The starting design is a 91-residue minibinder modelled against a DUF2642 domain-containing protein from Paenibacillaceae.

Target sequence: MITDEQLDLYRVESTFLRVIRDVNPTNDVRGIVVAWDDDSVLIRKKNRRVVKLSRHYVYQLYSEERPPEYMLPQEPVEPDGVSDDTE

Starting design: SKEERKEARKEVEKFLSFVLKELEENKDKEEFEFDIGEAGGNPEEFFKENLDITAEIAKENKEYIRIAKILHSAFKVEGSEESKKFLKKLQ

A model of the two together, with the target as the first chain:
């Protein structure tokens, strides 16, 4: 769970975050930290909306790559049919 | 003018009251969302233009201190000289 210290740093800097709720990236929330309590975080989204979200979600910099735990399962890569050969 | 300031104060109180009401009515929900500018107009510009009035109201009614700080963060007012004066008045 994200700490009070980290949340305060994000709030003061108005850091643009990705909030990850599950493996489906369409369920992400993006915005800046406005306030929080023991269980919840208020995020201001770009469209004037403010959303209350669980504090147990993953809060990361928008520029960071999604953690592997929150990527959709990867199927085995097809055999590499394009070799390093140069024609 | 005195009349313009009186009207601005009414609008600030209405705005603060709206945000307070949304937060209190939904405080028991695990997740919820609301439009911070539902009252219409440009709420960010309005808030930034009325920091002094907002601080006055919050000093008179302590439940608005929390709302004033939420709006300050939501509209990215941090770091300006007006922001510093505002935060000092809320102490």

The binder's first strand and adjoining loop, from F32 to I36, pair backbone to backbone with target R48, V50 and K52. Its fourth helix and the following loop lie against a second patch, around target R11, V34 and R44. However plausible, all structures and binding effects here are computed, not measured. The starting design is the first running best.

A colleague expects the binder variant S73D to bind more poorly than the running best. Do the predictions agree?

Result: No, predicted binding is comparable. In the fourth helix, aspartate trades serine's hydrogen bond to target R11 for a salt bridge and still rests against target V34. The cost of desolvating the charge may offset its attraction. S73 stays.

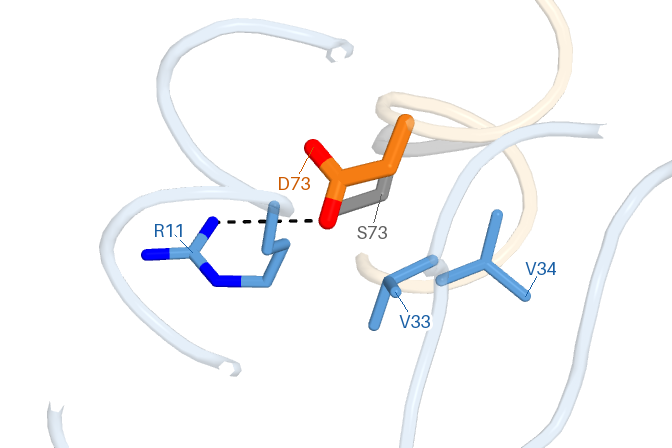
S73D, with the old side chain gray, the new one orange, and target R11, V33 and V34 blue. Each close-up shows one of several predicted models, with close polar atoms joined by dashes; the text goes by what most predictions agree on, which may be fewer bonds.

What is the effect of E33Y with G37Y?

Result: Negative, with a large predicted loss and no reliable pose. Binder E33 forms salt bridges from the strand to target K45 and R49, while loop residue G37 only grazes target R48. Lost charge or crowding by either tyrosine could be responsible.

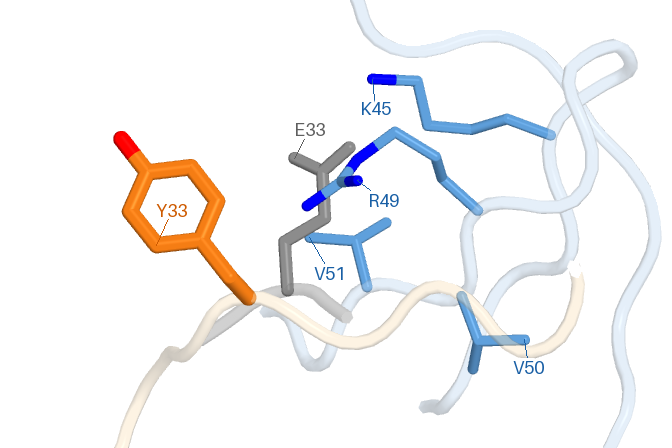
E33Y, overlaid on the earlier pose, with target K45, R49, V50 and V51.

Is S73N a help, a hindrance or neither?

Result: A help to predicted binding, and S73N is carried forward. Asparagine keeps the hydrogen bond to target R11 and adds one to the backbone of target V34, probably because its amide reaches farther than serine's hydroxyl. The gain comes even though binder D35 loses its salt bridge to target R48.

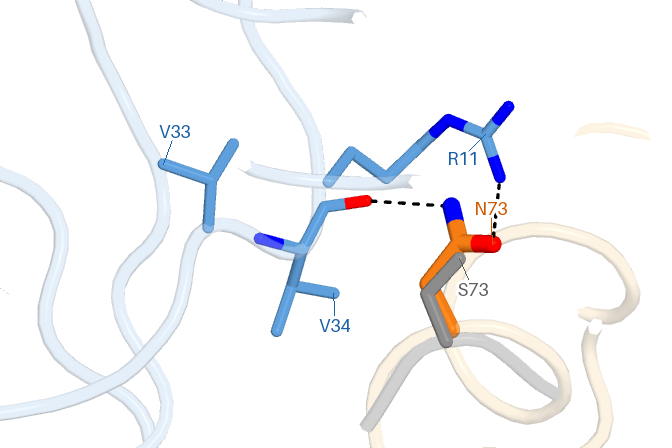
S73N beside target R11, V33 and V34.

What do K29W and F32L together do to binding?

Result: They severely impair predicted binding, leaving the binder's placement uncertain. Binder K29, in a loop, and F32, in the strand, both hydrogen-bond to target K52 through their backbones, and F32 also leans on it. Either new side chain might disturb that alignment.

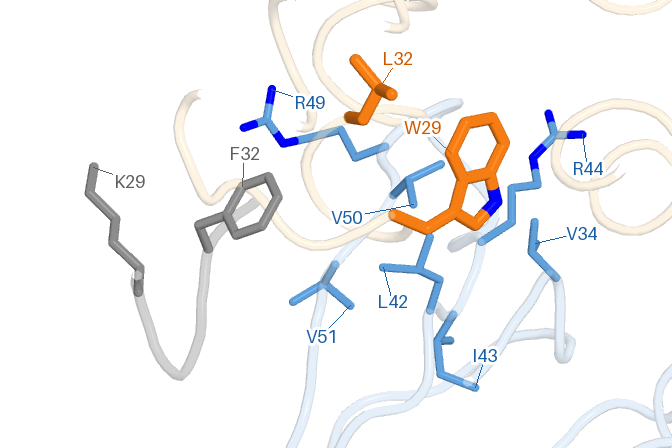
K29W and F32L, overlaid on the earlier pose, near target V34, L42, R44 and V50.

Does F34A with E78P improve affinity?

Result: No, predicted affinity drops sharply, and no dependable pose emerges. Binder F34 pairs with target V50 and packs against it, while loop residue E78 forms a salt bridge with target R11 and touches V12. Alanine removes the ring, and proline removes the charge and constrains the loop. Their separate effects are unknown.

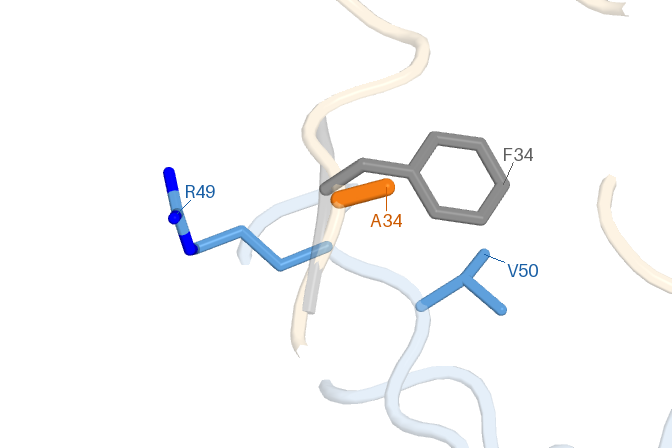
F34A beside target R49 and V50.

Is it true, as a colleague thinks, that D35P weakens binding?

Result: Yes, it is predicted to bind far worse, with no settled pose. Binder D35 only brushes target R48 and R49, but its neighbours F34 and I36 both bond to the target's backbone. Proline, with its restricted backbone and missing amide hydrogen, probably distorts this strand.

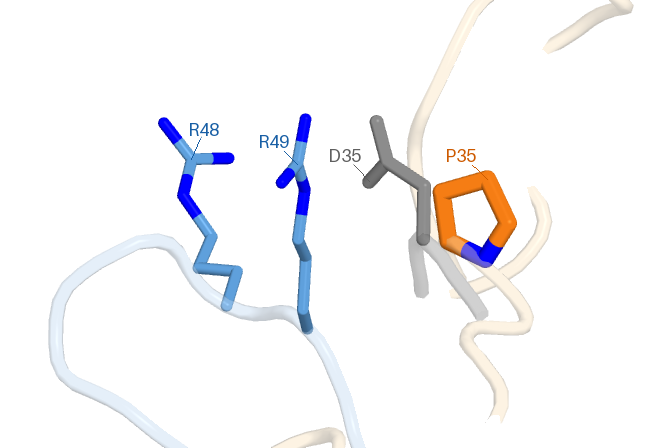
D35P beside target R48 and R49.

How would you sum up the effect of A74Q?

Result: Strongly negative in the prediction, which finds no convincing complex. Binder A74, in the fourth helix, nestles against target V34 and R44, and its backbone hydrogen-bonds to R44. So close an approach likely leaves no room for glutamine.

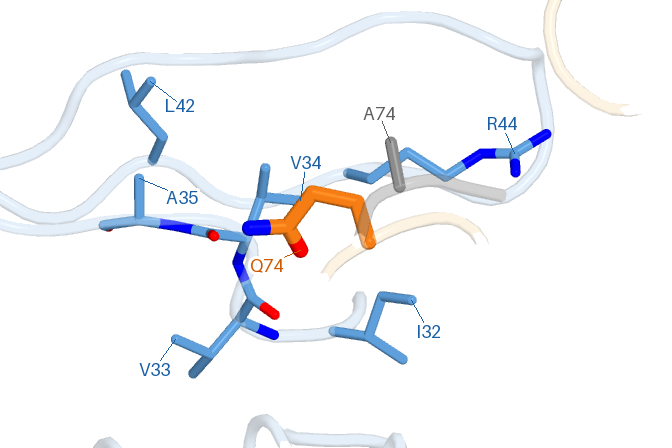
A74Q, overlaid on the earlier pose, among target I32, V34, L42 and R44.

What is your verdict on D35W: help, hindrance or neither?

Result: Neither, as computed, so D35 stays. Tryptophan lies against target R48 and R49, which aspartate hardly reaches, but the added contact brings no clear benefit. Taken with D35P, this suggests that backbone shape matters more here than side-chain size.

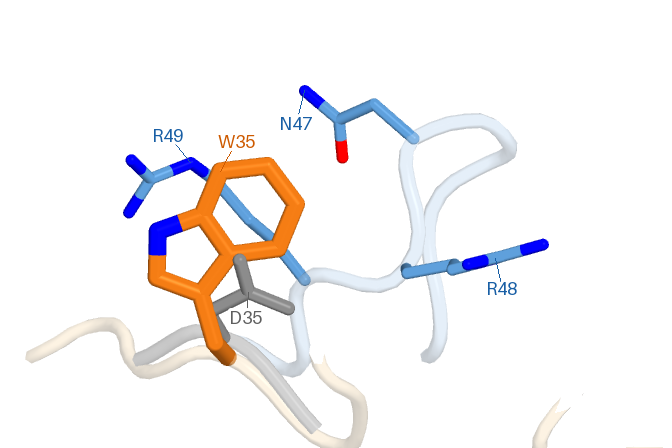
D35W beside target N47, R48 and R49.

How does binding respond to K27I with F34S?

Result: Modelled binding is greatly impaired, and the pose becomes unreliable. Binder K27 hydrogen-bonds to target K52 through its loop backbone, and F34 covers target V50. Both variants that remove the F34 ring fare badly, which suggests it matters, though each carries a second substitution.

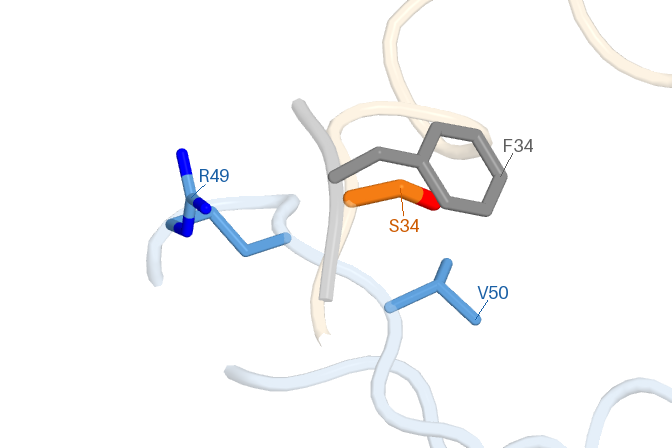
F34S beside target R49 and V50.

Can you tell whether I70N raises affinity?

Result: Expected affinity falls steeply, with no trustworthy pose. From the fourth helix, binder I70 sits on a hydrophobic patch formed by target V34, A35 and L42. Asparagine's polar amide is probably a poor match for those side chains.

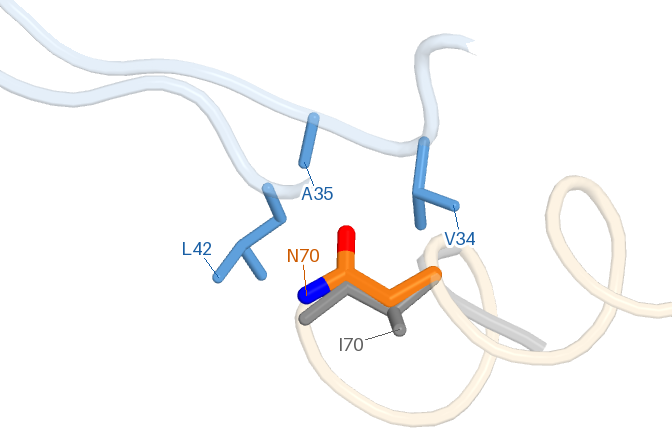
I70N facing target V34, A35 and L42.

A colleague suspects that the binder substitution E44R reduces binding. What is your opinion?

Result: Predicted binding is about the same, and E44 stays. This second-helix glutamate is only marginally in touch with target R44, and arginine makes no lasting contact. The position seems too peripheral for charge reversal to matter.

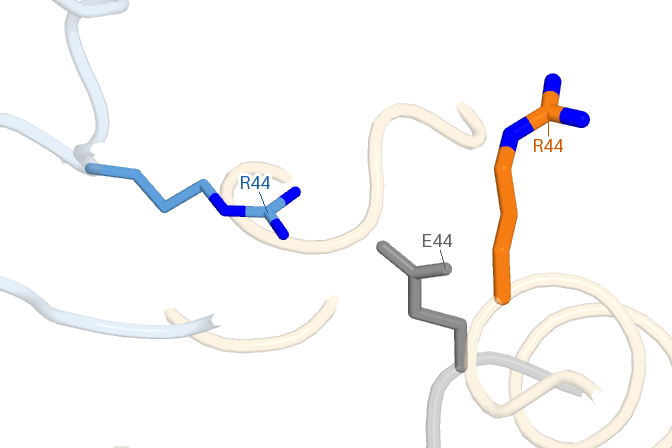
Binder E44R near target R44.

Briefly, what effect do I36L and I70Q have together?

Result: A very negative predicted effect, with no well-defined pose. Binder I36, just past the strand, bonds to the backbone of target R48 and packs against R48 and V50. Leucine changes its shape, while glutamine brings a polar group to the hydrophobic patch under binder I70. The I70N outcome makes glutamine a suspect, but does not clear leucine.

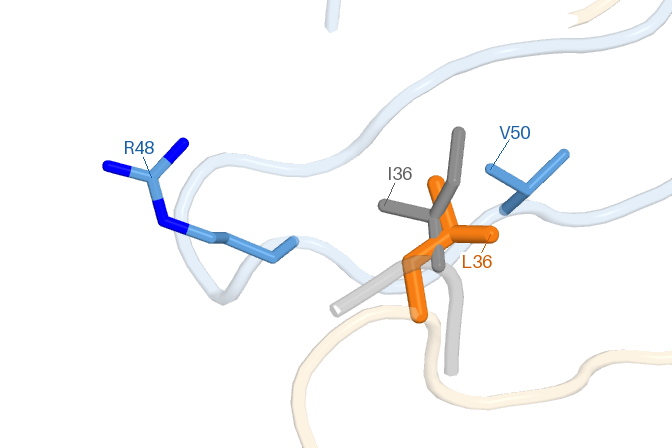
I36L beside target R48 and V50.

Does the pair E45K and F46I help, hinder or do neither?

Result: It helps predicted binding, and both substitutions join S73N in the running best. Neither second-helix position has a persistent target contact before or after, and binder I70 and A74 lose their packing against target V34. The contacts do not explain the gain, and neither substitution can be credited alone.

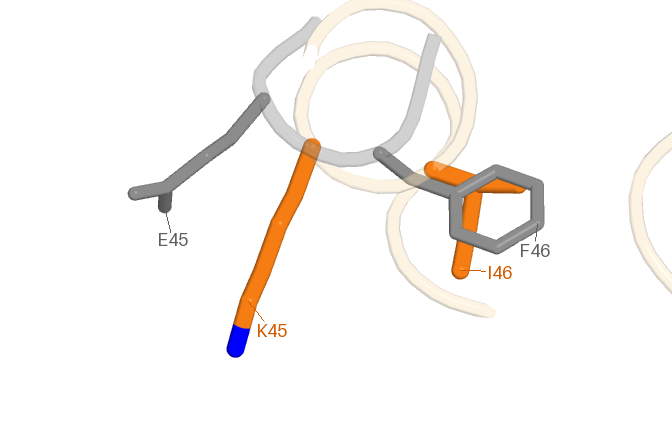
E45K and F46I, with no target residue close enough to draw.

What does T54V do to binding?

Result: It leaves computed binding essentially unchanged, so T54 stays. Threonine and valine are similar in shape, and neither engages the target from this third-helix position. Binder E78 loses its contact with target V12 at no evident cost.

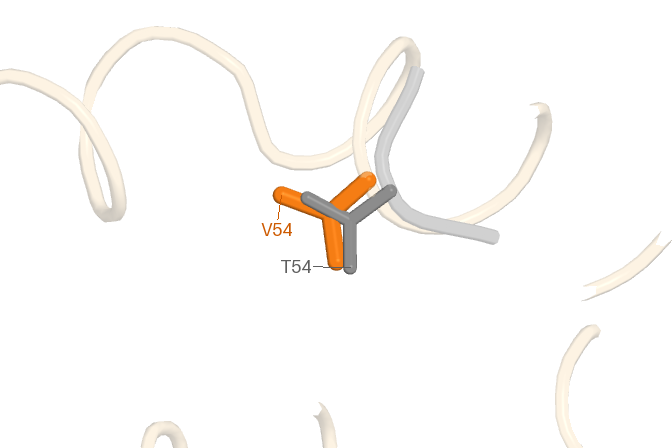
T54V, with no target residue in drawing range.

Does F32M improve affinity for the target?

Result: No, predicted affinity is steady, and F32 stays. Methionine preserves both the backbone hydrogen bond and the packing with target K52, while binder D35 regains a salt bridge to target R48. An aromatic ring appears unnecessary at this strand position.

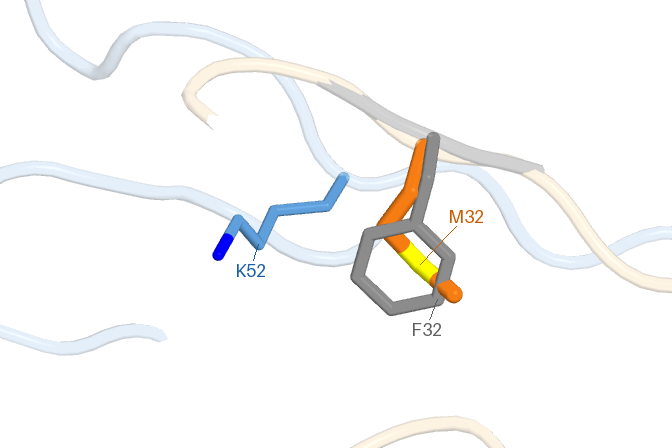
F32M beside target K52.

Would you side with a colleague who says I70H binds more poorly than the running best?

Result: Yes, modelled binding is weaker. Isoleucine here touches target A35 and L42, whereas histidine touches V34 and A35, and binder A74 regains contact with target V34. Every variant with a more polar residue at binder position 70 has fared worse, suggesting a preference for an aliphatic side chain.

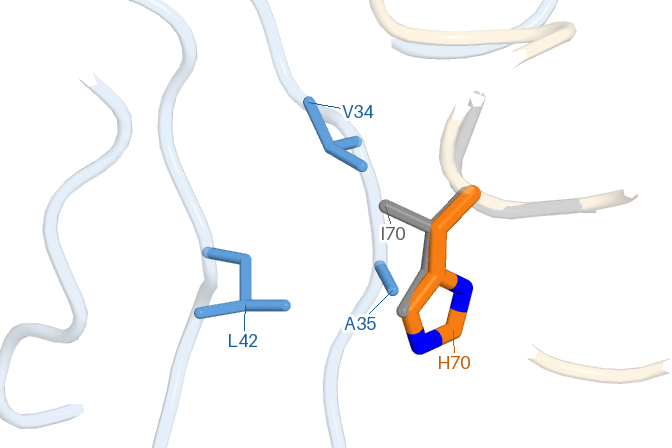
I70H facing target V34, A35 and L42.

What is the effect of F15L?

Result: Positive, by prediction, so F15L is carried forward. Neither residue holds a target contact from this first-helix position, although binder D35 gains a salt bridge to target R49. Leucine may adjust the binder's internal packing, but the contacts do not establish a cause.

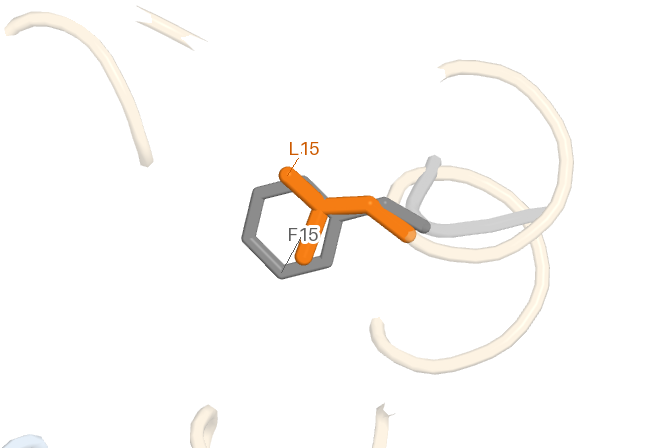
F15L, with no target residue near enough to show.

Would you call E33Q a help, a hindrance or neither?

Result: Neither, since predicted binding is similar, and E33 stays. Glutamine still lies against target R49 and V51 but gives up the salt bridges to K45 and R49. Binder D35 also loses its bridge to target R49, and binder I36 its packing against target R48. These bridges seem dispensable, so lost charge alone is unlikely to explain the outcome of E33Y with G37Y.

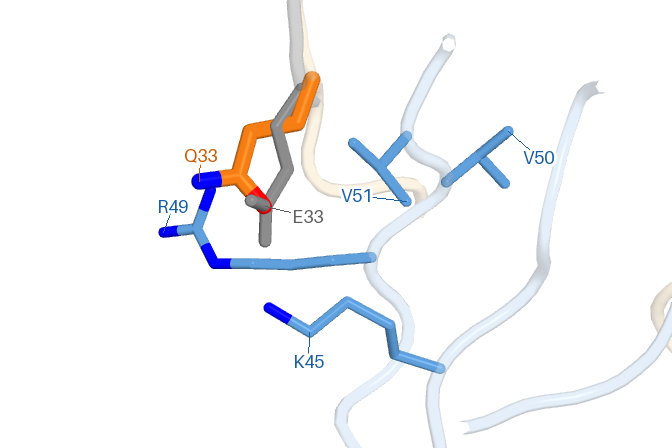
E33Q beside target K45, R49, V50 and V51.

The best design overall carries F15L, E45K, F46I and S73N. It has a confidently modelled interface and is predicted to bind far better than the start.

Final design: SKEERKEARKEVEKLLSFVLKELEENKDKEEFEFDIGEAGGNPEKIFKENLDITAEIAKENKEYIRIAKILHNAFKVEGSEESKKFLKKLQ

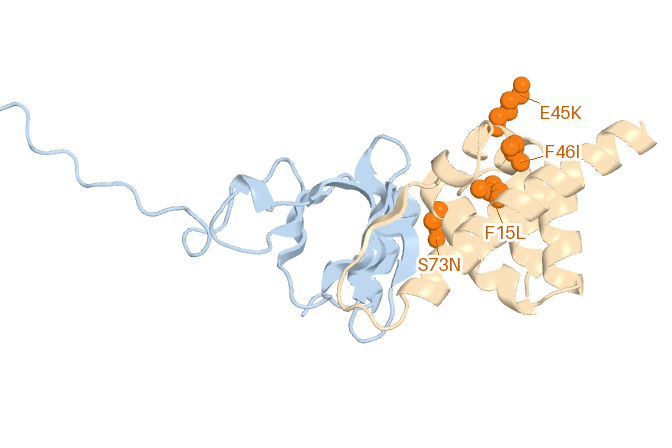
The whole final complex, with the target pale blue, the binder pale orange and the side chains that differ from the start as orange spheres.

Against this target, the predictions favor a binder whose F32, F34 and I36 pair with the backbone of target K52, V50 and R48. Hydrophobic side chains suit these positions: methionine can serve at 32, while F34 and I36 are safest kept, though they were changed only in pairs. Nearby charges look less important, since binder position 33 accepts glutamine and 35 accepts tryptophan.

On the binder's fourth helix, the predictions favor an aliphatic residue at 70 against target L42, a small one at 74 against target R44, and asparagine at 73 to reach both target R11 and the backbone of V34. Away from the interface, they prefer binder L15 and the K45 and I46 pair, for unclear reasons. They argue against proline in the pairing strand, polar residues at 70 and added bulk at 74.